# Reading a minibinder's interface with glycine cleavage system H protein

The target is glycine cleavage system H protein from the Leishmania donovani species complex: MQCEDEITIGISSYAQENLGDVVYVSLPQVGDTVKAKDVIGEVESVKATSNVYSPVDGTITAVNENLKDQPGLVNQSPEEKGWLIKVKCSEIPKGLMDEAAYKKFLE

The starting design is a helical minibinder of 81 residues: PTIEEALRELREFVRENPRLRPVYDAFMEFFRALRAGASRAELEELWRKINRAAHVYRTKNPRYKRIIRILLVRLYLRMNQ

Computed backbone of the complex, before any changes:
């Protein structure tokens, strides 16, 4: 099975509520090759620094440039304007559990 | 550390790494505006300037990253209180 899809990585409303106000977001470079479970970014809030992990093997295809000067969009619009990273997956990793990967992302 | 102490430490990083000066200048501009009672709109624009500079001018040095985080958090809280 080949994966041609682009996956958008963001912060769920649950994670956003526990995260606190975001003051900075570290984003990868477009074109970077990544493996599942790699740290590909960081979200820094008034409460803590949280890692962003890739759910798949793939290539970074986009980063949200608006977060470079408006990191608060992660809090204000988590499902629309506050997306973080897009990854085009090269294949779906065996053993990657959707729930486990999602819960790790929330942590 | 206090905001002033963190700014002095950032200034020392700039002395060693002059390419980081735009980050220091952006933080100082924001801090001076904050002390002068600038409007929320003015502070928000200067906040965007800080974030843009921090993305362009970076280092992996853990001490630098910690100082930048301290300044971001402390100044954000002052702007919103």
């Amino acid at each position: 099975m080949q994966c041609e899809d682009e996956i958008t990585i963001g912060i769920s409303s649950y994670a956003q509520e526990n995260l606190g106000d975001v003051v900075y977001v570290s984003l990868p470079q477009v074109g970077d090759t990544v493996k599942a479970k790699d740290v590909i970014g960081e979200v820094e809030s008034v409460k803590a620094t949280s890692n962003v992990y890739s759910p798949v093997d793939g290539t970074i295809t986009a980063v949200n440039e608006n977060l470079k000067d408006q990191p608060g969009l992660v809090n204000q619009s988590p499902e629309e304007k506050g997306w973080l990273i897009k990854v085009k997956c090269s294949e779906i990793p065996k053993g990657l559990m959707d729930e486990a990967a999602y819960k790790k992302f929330l942590e | 550390p206090t905001i002033e102490e963190a700014l002095r430490e950032l200034r020392e990083f700039v002395r060693e790494n002059p390419r980081l000066r735009p980050v220091y200048d952006a933080f100082m501009e924001f801090f001076r505006a904050l002390r002068a009672g600038a409007s929320r709109a003015e502070l928000e624009e200067l906040w965007r300037k800080i974030n843009r500079a921090a993305h362009v001018y970076r280092t992996k040095n853990p001490r630098y990253k910690r100082i930048i985080r301290i300044l971001l958090v402390r100044l954000y809280l002052r702007m919103n209180q």

The target's site centres on the strand residues V23 and Y24. On one side, binder helix 3 meets the target's K68, D69 and P71. On the other, helix 4 meets its loop residue V46 and the acidic D21 and E44.

All structures and binding effects here are computed, and none has been tested by experiment. Each mutant is made from the template, the best design so far, and compared with it.

## Around target V23 and Y24

Binder L72 rests against target V23 and Y24, and L77 against target V46. What happens with L72A and L77Y?

Prediction: The pair is expected to hurt badly, and no reliable binding pose emerges. Alanine may leave a hydrophobic gap, or tyrosine may be too bulky, but the effects cannot be separated.

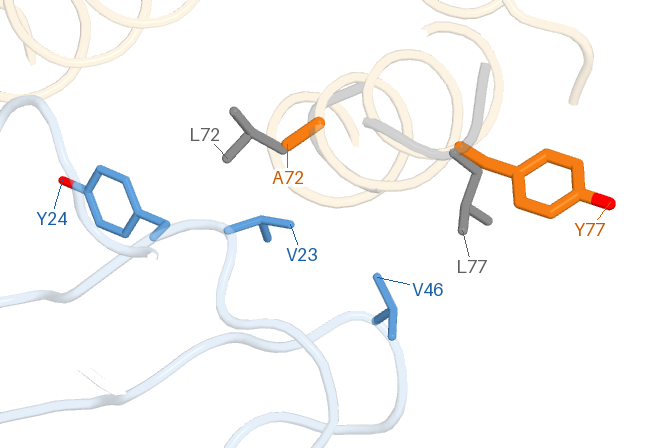
L72A and L77Y overlaid on the template's pose, with old side chains in gray, new ones in orange and target V23, Y24 and V46 in blue. Throughout, dashed lines are the polar contacts of just the one model drawn; only those that persist from model to model count as bonds in the text.

Binder K65 only grazes target E42. What if K65H accompanies L72Y, which puts a ring in place of the leucine on target V23 and Y24?

Prediction: The modelled interface deteriorates sharply, leaving the binder's placement uncertain. Tyrosine might crowd a space that fits leucine, although the histidine could also be responsible.

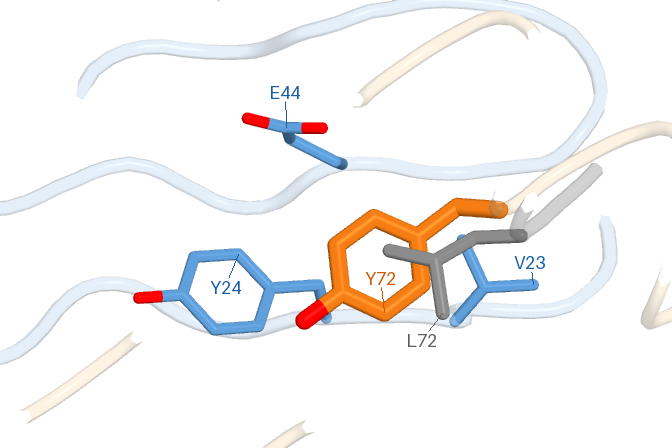
L72Y beside target V23, Y24 and E44.

Binder N51 touches target D69 and P71, while Y76 hydrogen-bonds to target D21 and lies against D21, V23 and V46. How do N51K and Y76Q fare?

Prediction: Together they are expected to hurt greatly, with no convincing complex. Glutamine can hydrogen-bond but lacks tyrosine's broad ring, and lysine adds length and charge. Either change could matter.

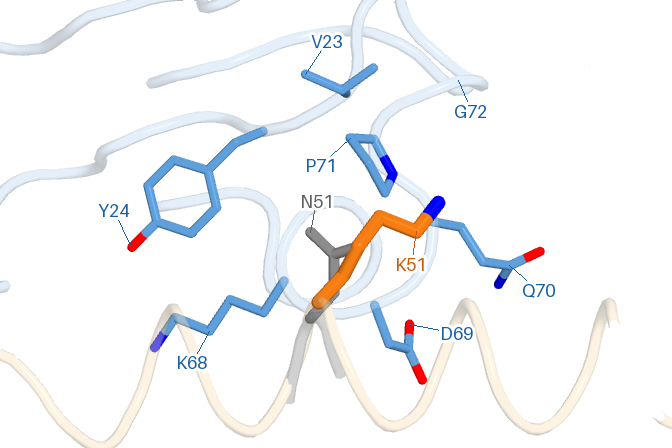
N51K overlaid on the template's pose, near target V23, Y24, D69 and P71.

Binder A54, on helix 3, touches target Y24. What does A54L do?

Prediction: The modelled interface improves, and this mutant becomes the template. Leucine keeps the contact with Y24 and probably covers more of the ring than alanine's methyl group can. The gain comes even though binder N51 and R52 stop packing against target D69.

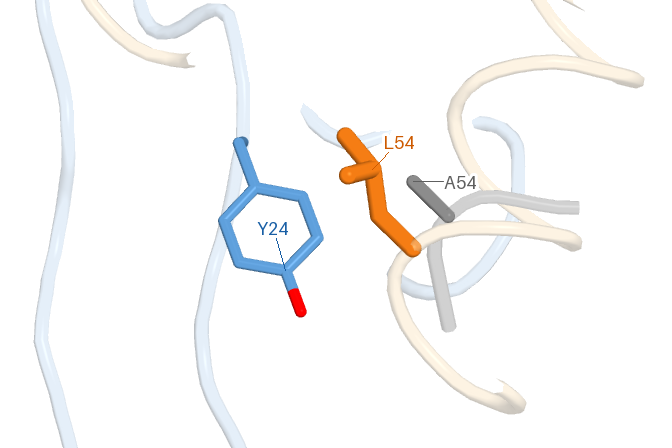
A54L next to target Y24.

## Helices 3 and 4 and the supporting scaffold

Binder H55 sits against target Y24 and K68 and hydrogen-bonds to the backbone of V25 and K68. Binder R35, on helix 2, has no lasting target contact. What follows from R35K and H55Q?

Prediction: This combination is expected to hurt severely, and its pose is unreliable. That leaves no contacts to show which edit is responsible.

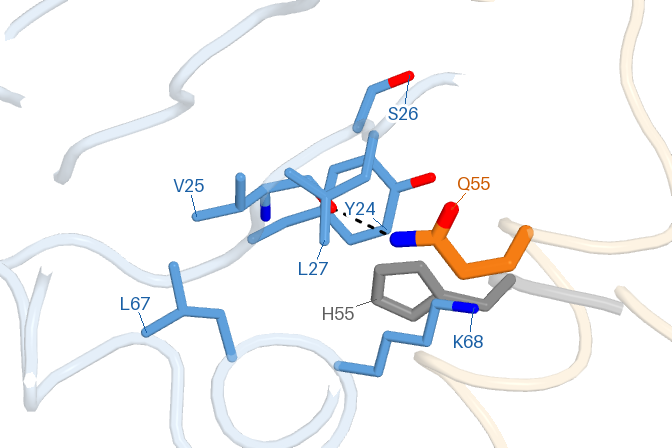
H55Q among target Y24, V25, L27 and K68.

Binder R48 leans on target D69. Binder R69 forms a salt bridge with target E44, hydrogen-bonds to the S45 backbone and touches A48. What is the effect of R48H and R69H?

Prediction: The modelled interface deteriorates greatly, and the binder shifts. H48 still touches target D69 and bonds to its backbone, but H69 makes only a hydrogen bond to E44. Binder H55 also loses its bond to the target's K68 backbone. Shorter and mostly uncharged, histidine probably cannot stand in for R69, though that edit is not tested alone.

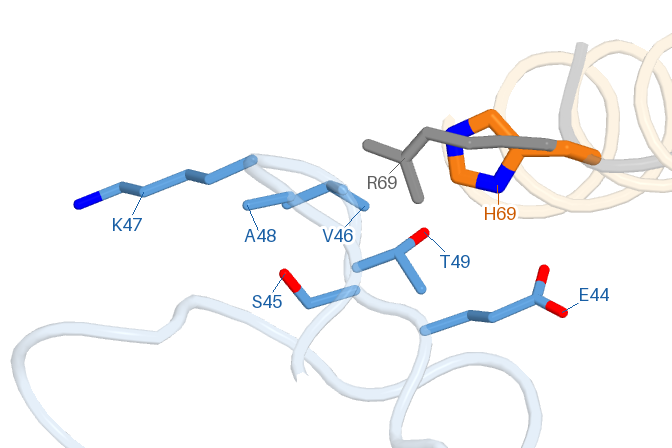
R69H with target E44, S45, V46 and A48.

Neither binder F31, on helix 2, nor Y57, in a loop, steadily touches the target. What comes of adding a hydroxyl with F31Y and removing one with Y57F?

Prediction: The pair is expected to help, and both edits enter the template. Neither new residue holds a target contact, but binder R52 again packs against target D69. An indirect effect through the binder's fold is possible; the contacts do not establish a cause.

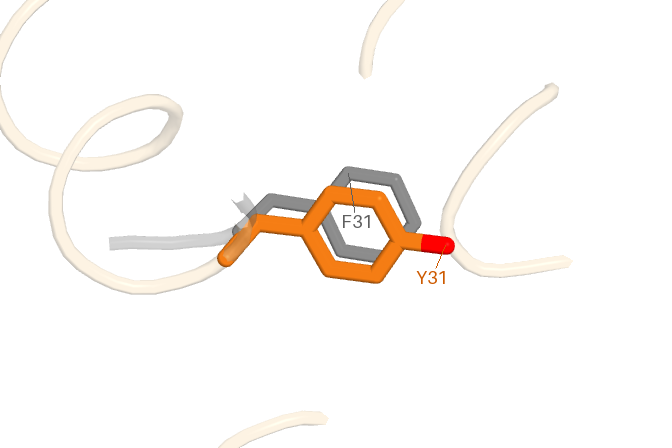
F31Y, with no target residue near enough to draw.

Binder R19 has no regular target contact, and W47 rests on target V23. Binder H55 touches target Y24 and K68 and bonds to the backbone of V25 and K68. How does a mutant with R19N, W47F and H55Q compare?

Prediction: The modelled interface improves, so all three edits are carried forward. The smaller F47 ring still meets target V23, and Q55 keeps the histidine's contacts except the bond to K68. No single edit can take the credit. H55Q fares very differently alongside R35K, which suggests that its companions or the template matter.

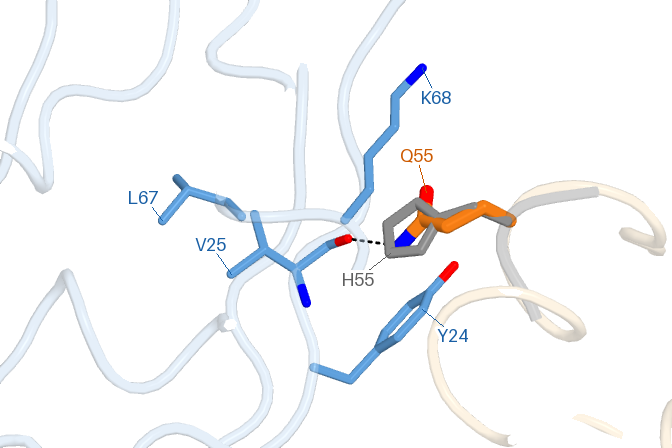
H55Q beside target Y24, V25, L67 and K68.

## Along the target's strands

In this template, binder N51 hydrogen-bonds to the target's V23 backbone and touches P71. Binder Q55 bonds to the target's V25 backbone and touches Y24 and K68. What do N51Q and Q55F do?

Prediction: They are expected to hurt substantially. Q51 keeps the asparagine's contacts, while F55 lies against target L27 and K68, giving up Y24 and the V25 bond. Binder F47 also leaves target V23. New contacts, from binder R52 to target K68 and from the L54 backbone to target Y24, apparently do not compensate. Phenylalanine's lack of a polar group may contribute.

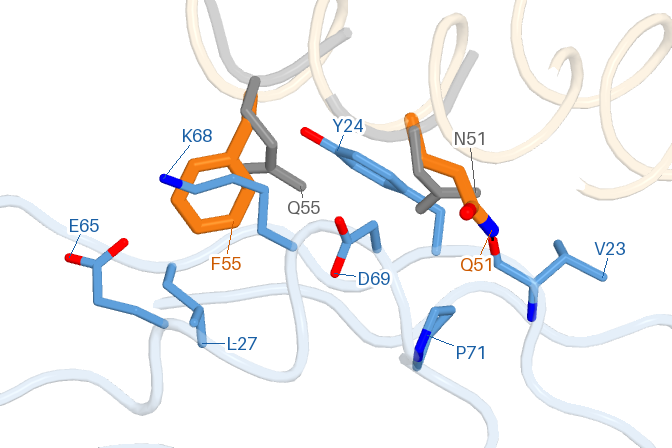
N51Q and Q55F amid target V23, Y24, L27, K68 and P71.

Binder K65, on helix 4, now forms a salt bridge with target E42. What does K65N alone change?

Prediction: The modelled interface deteriorates steeply, and the binder finds no dependable pose. Asparagine is short and neutral, so losing the charge pair is a likely cause.

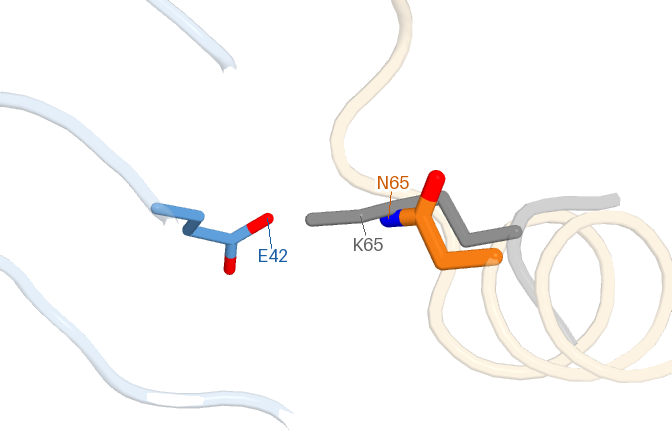
K65N near target E42.

Binder R21 makes no consistent target contact. Binder L54 and Q55 both touch target Y24, with Q55 also meeting K68 and the V25 backbone. What about R21E, L54K and Q55H together?

Prediction: The trio is expected to hurt a great deal. K54 still touches target Y24, and H55 touches Y24 and K68 but hydrogen-bonds to Y24 instead of V25. Binder F47 and N51 lose their packing on target V23 and P71, respectively. Helix 3 may sit less snugly, though no one edit can be blamed.

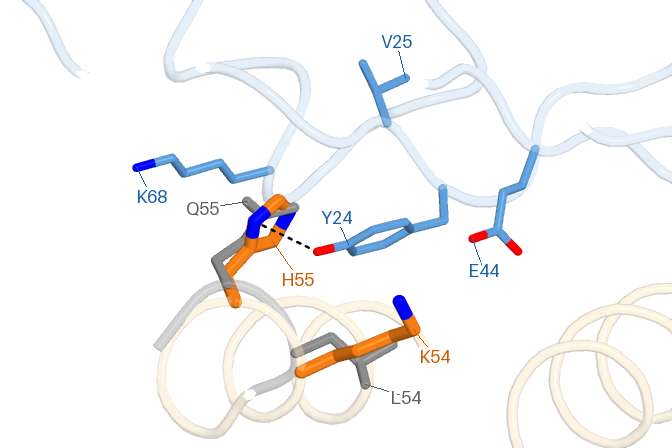
L54K and Q55H with target Y24, V25, E44 and K68.

Binder Q55, besides touching target Y24 and K68, bonds to the V25 backbone, and binder loop residue R58 bonds to the backbone of target L27. How do Q55V and R58W turn out?

Prediction: With both edits, the modelled interface deteriorates drastically and the pose becomes uncertain. Valine's side chain cannot hydrogen-bond and tryptophan lacks arginine's flexible reach, so both backbone links may be lost.

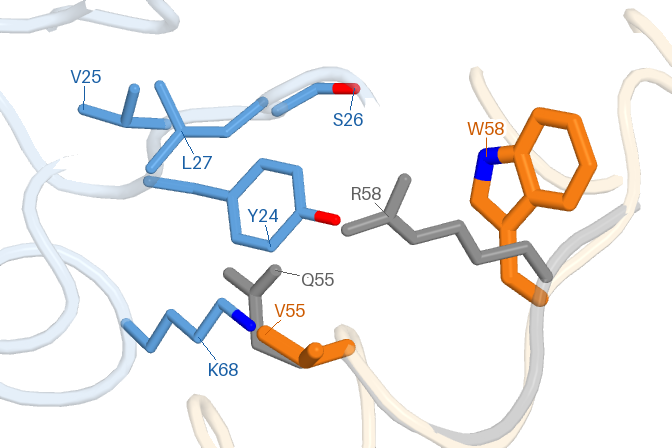
Q55V and R58W overlaid on the template's pose, by target Y24, V25, L27 and K68.

Binder N51 and Q55 bond to the target backbone at V23 and V25, while binder L77 now just brushes target V46. What results from N51L, Q55V and L77Y?

Prediction: These edits are expected to hurt heavily, and no trustworthy pose results. Nonpolar side chains at 51 and 55 could bury backbone groups without hydrogen-bond partners, which is generally costly. The tyrosine's share is unknown.

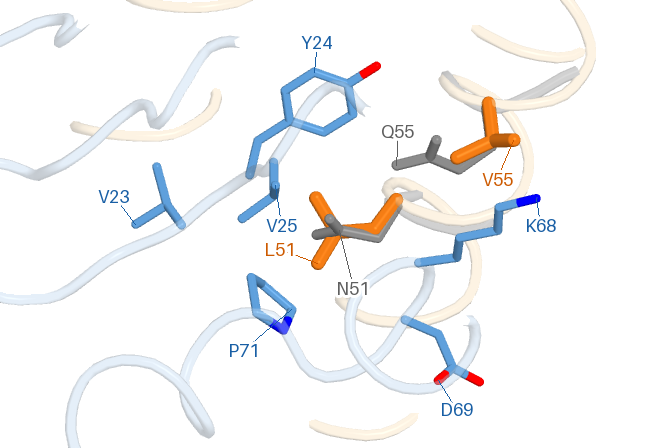
N51L and Q55V overlaid on the template's pose, near target V23, Y24, V25 and P71.

Binder F47 covers target V23, and binder R69 engages target E44, S45 and A48. What happens with F47W and R69K, which preserve aromatic character and charge?

Prediction: The modelled interface deteriorates severely, with no well-defined placement. Earlier templates accommodate W47, so suspicion falls on the lysine, which lacks arginine's broad hydrogen-bonding tip. This pair cannot prove it.

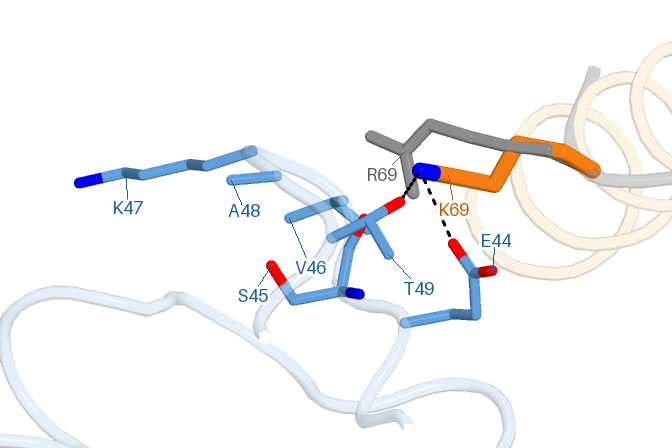
R69K alongside target E44, S45, V46 and A48.

## The flanks at target D69 and D21

Binder N51 spans the target's V23 backbone and P71. How does N51H fare on its own?

Prediction: It is expected to hurt greatly, and the binder cannot be placed reliably. Histidine is polar too, but its rigid ring may fit poorly where an amide reaches the backbone.

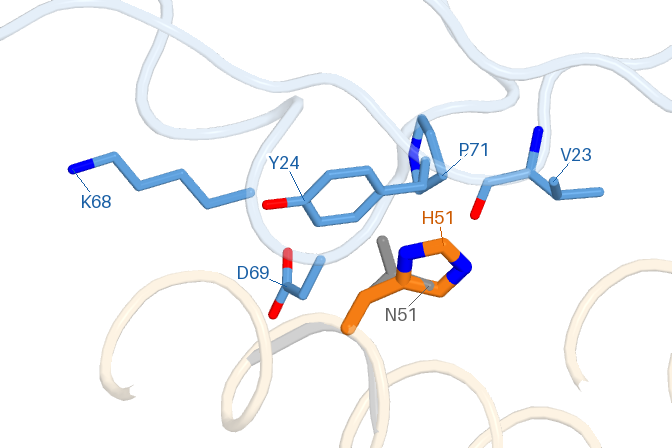
N51H overlaid on the template's pose, with target V23, Y24, D69 and P71.

Binder R52 lies against target D69 and forms a salt bridge with it. What does R52Y bring?

Prediction: The modelled interface deteriorates, though less than with N51H. Tyrosine only skims target K68, and the lost charge pairing with D69 probably explains the decline.

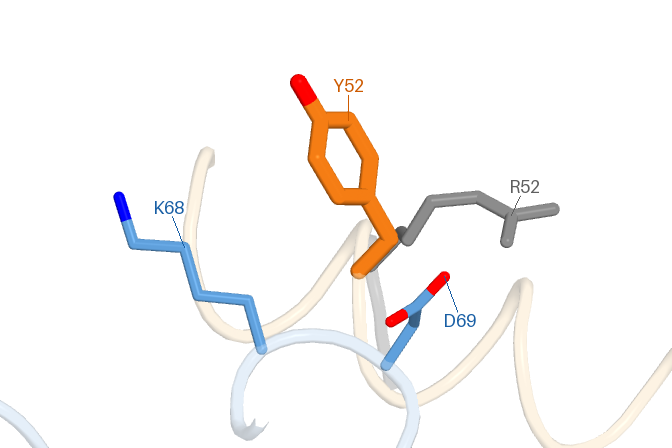
R52Y beside target K68 and D69.

Binder Q55 touches target Y24 and K68 and bonds to the V25 backbone. What if Q55N shortens it by one carbon?

Prediction: The modelled interface holds about level, and the template keeps Q55. Asparagine gives up target Y24 and V25, but still touches K68 and bonds to its backbone. One backbone partner seems able to replace another.

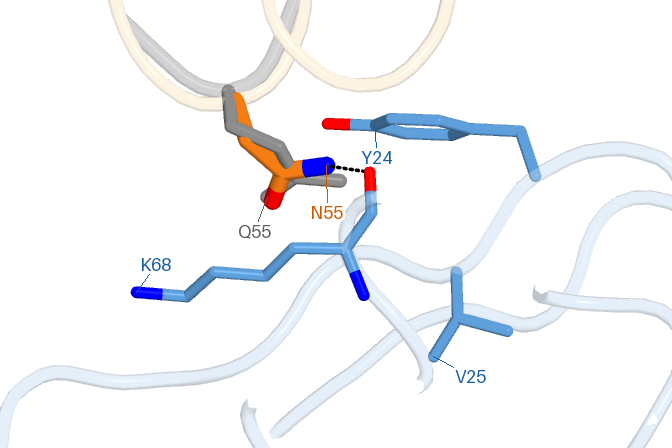
Q55N with target Y24, V25 and K68.

Binder Q55 meets target Y24, V25 and K68, and L72 rests on Y24. Binder Y76 bonds to target D21 while covering V23 and V46. What is the outcome of Q55N, L72F and Y76R?

Prediction: The set is expected to hurt badly and yields no credible pose. Since Q55N alone is about neutral, the helix 4 edits are likelier causes. Phenylalanine may crowd target Y24, and arginine, though complementary to D21 in charge, may cover the valines poorly.

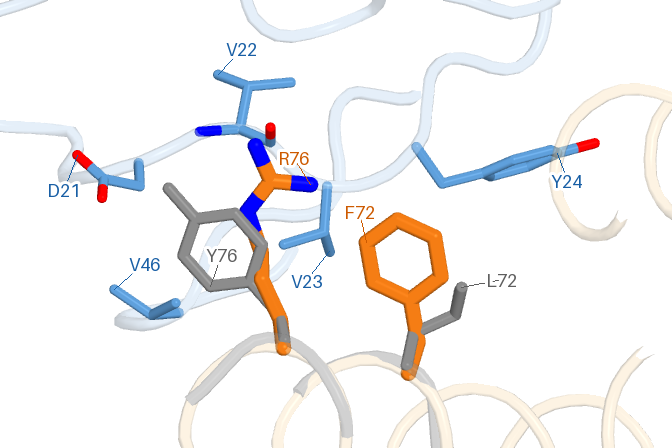
L72F and Y76R overlaid on the template's pose, near target D21, V23, Y24 and V46.

## The whole interface

The best design is the last template, carrying R19N, F31Y, W47F, A54L, H55Q and Y57F. Its interface is modelled with confidence and is predicted to be far better than the starting one.

Its sequence is: PTIEEALRELREFVRENPNLRPVYDAFMEFYRALRAGASRAELEELFRKINRALQVFRTKNPRYKRIIRILLVRLYLRMNQ

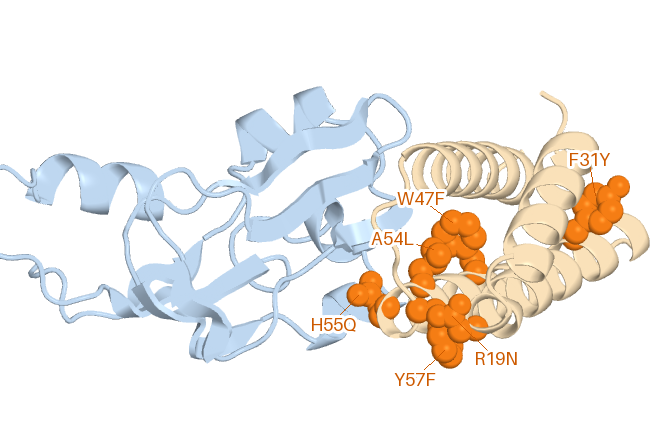
The final complex, with the target in pale blue, the binder in pale orange and side chains that differ from the start as orange spheres.

The predictions favor a hydrophobic centre. Binder L54 and L72 cover target Y24, F47 meets V23, and V73 meets V46. Binder Y76 lies across both valines and hydrogen-bonds to target D21. Leucine in place of alanine at 54 is the only gain traced to a single edit.

Around that centre, they favor polar side chains that reach the target's backbone: asparagine at 51, glutamine or asparagine at 55, and arginine at 58. They also favor positive charges facing the target's acids, with binder R52 at D69, K65 at E42 and R69 at E44.

Single edits argue against histidine at binder position 51 and against giving up the charge at 52 or 65. Combined edits suggest, less firmly, avoiding nonpolar residues at 55, lysine at 54, much smaller or aromatic residues at 72, and replacements for R69 or Y76.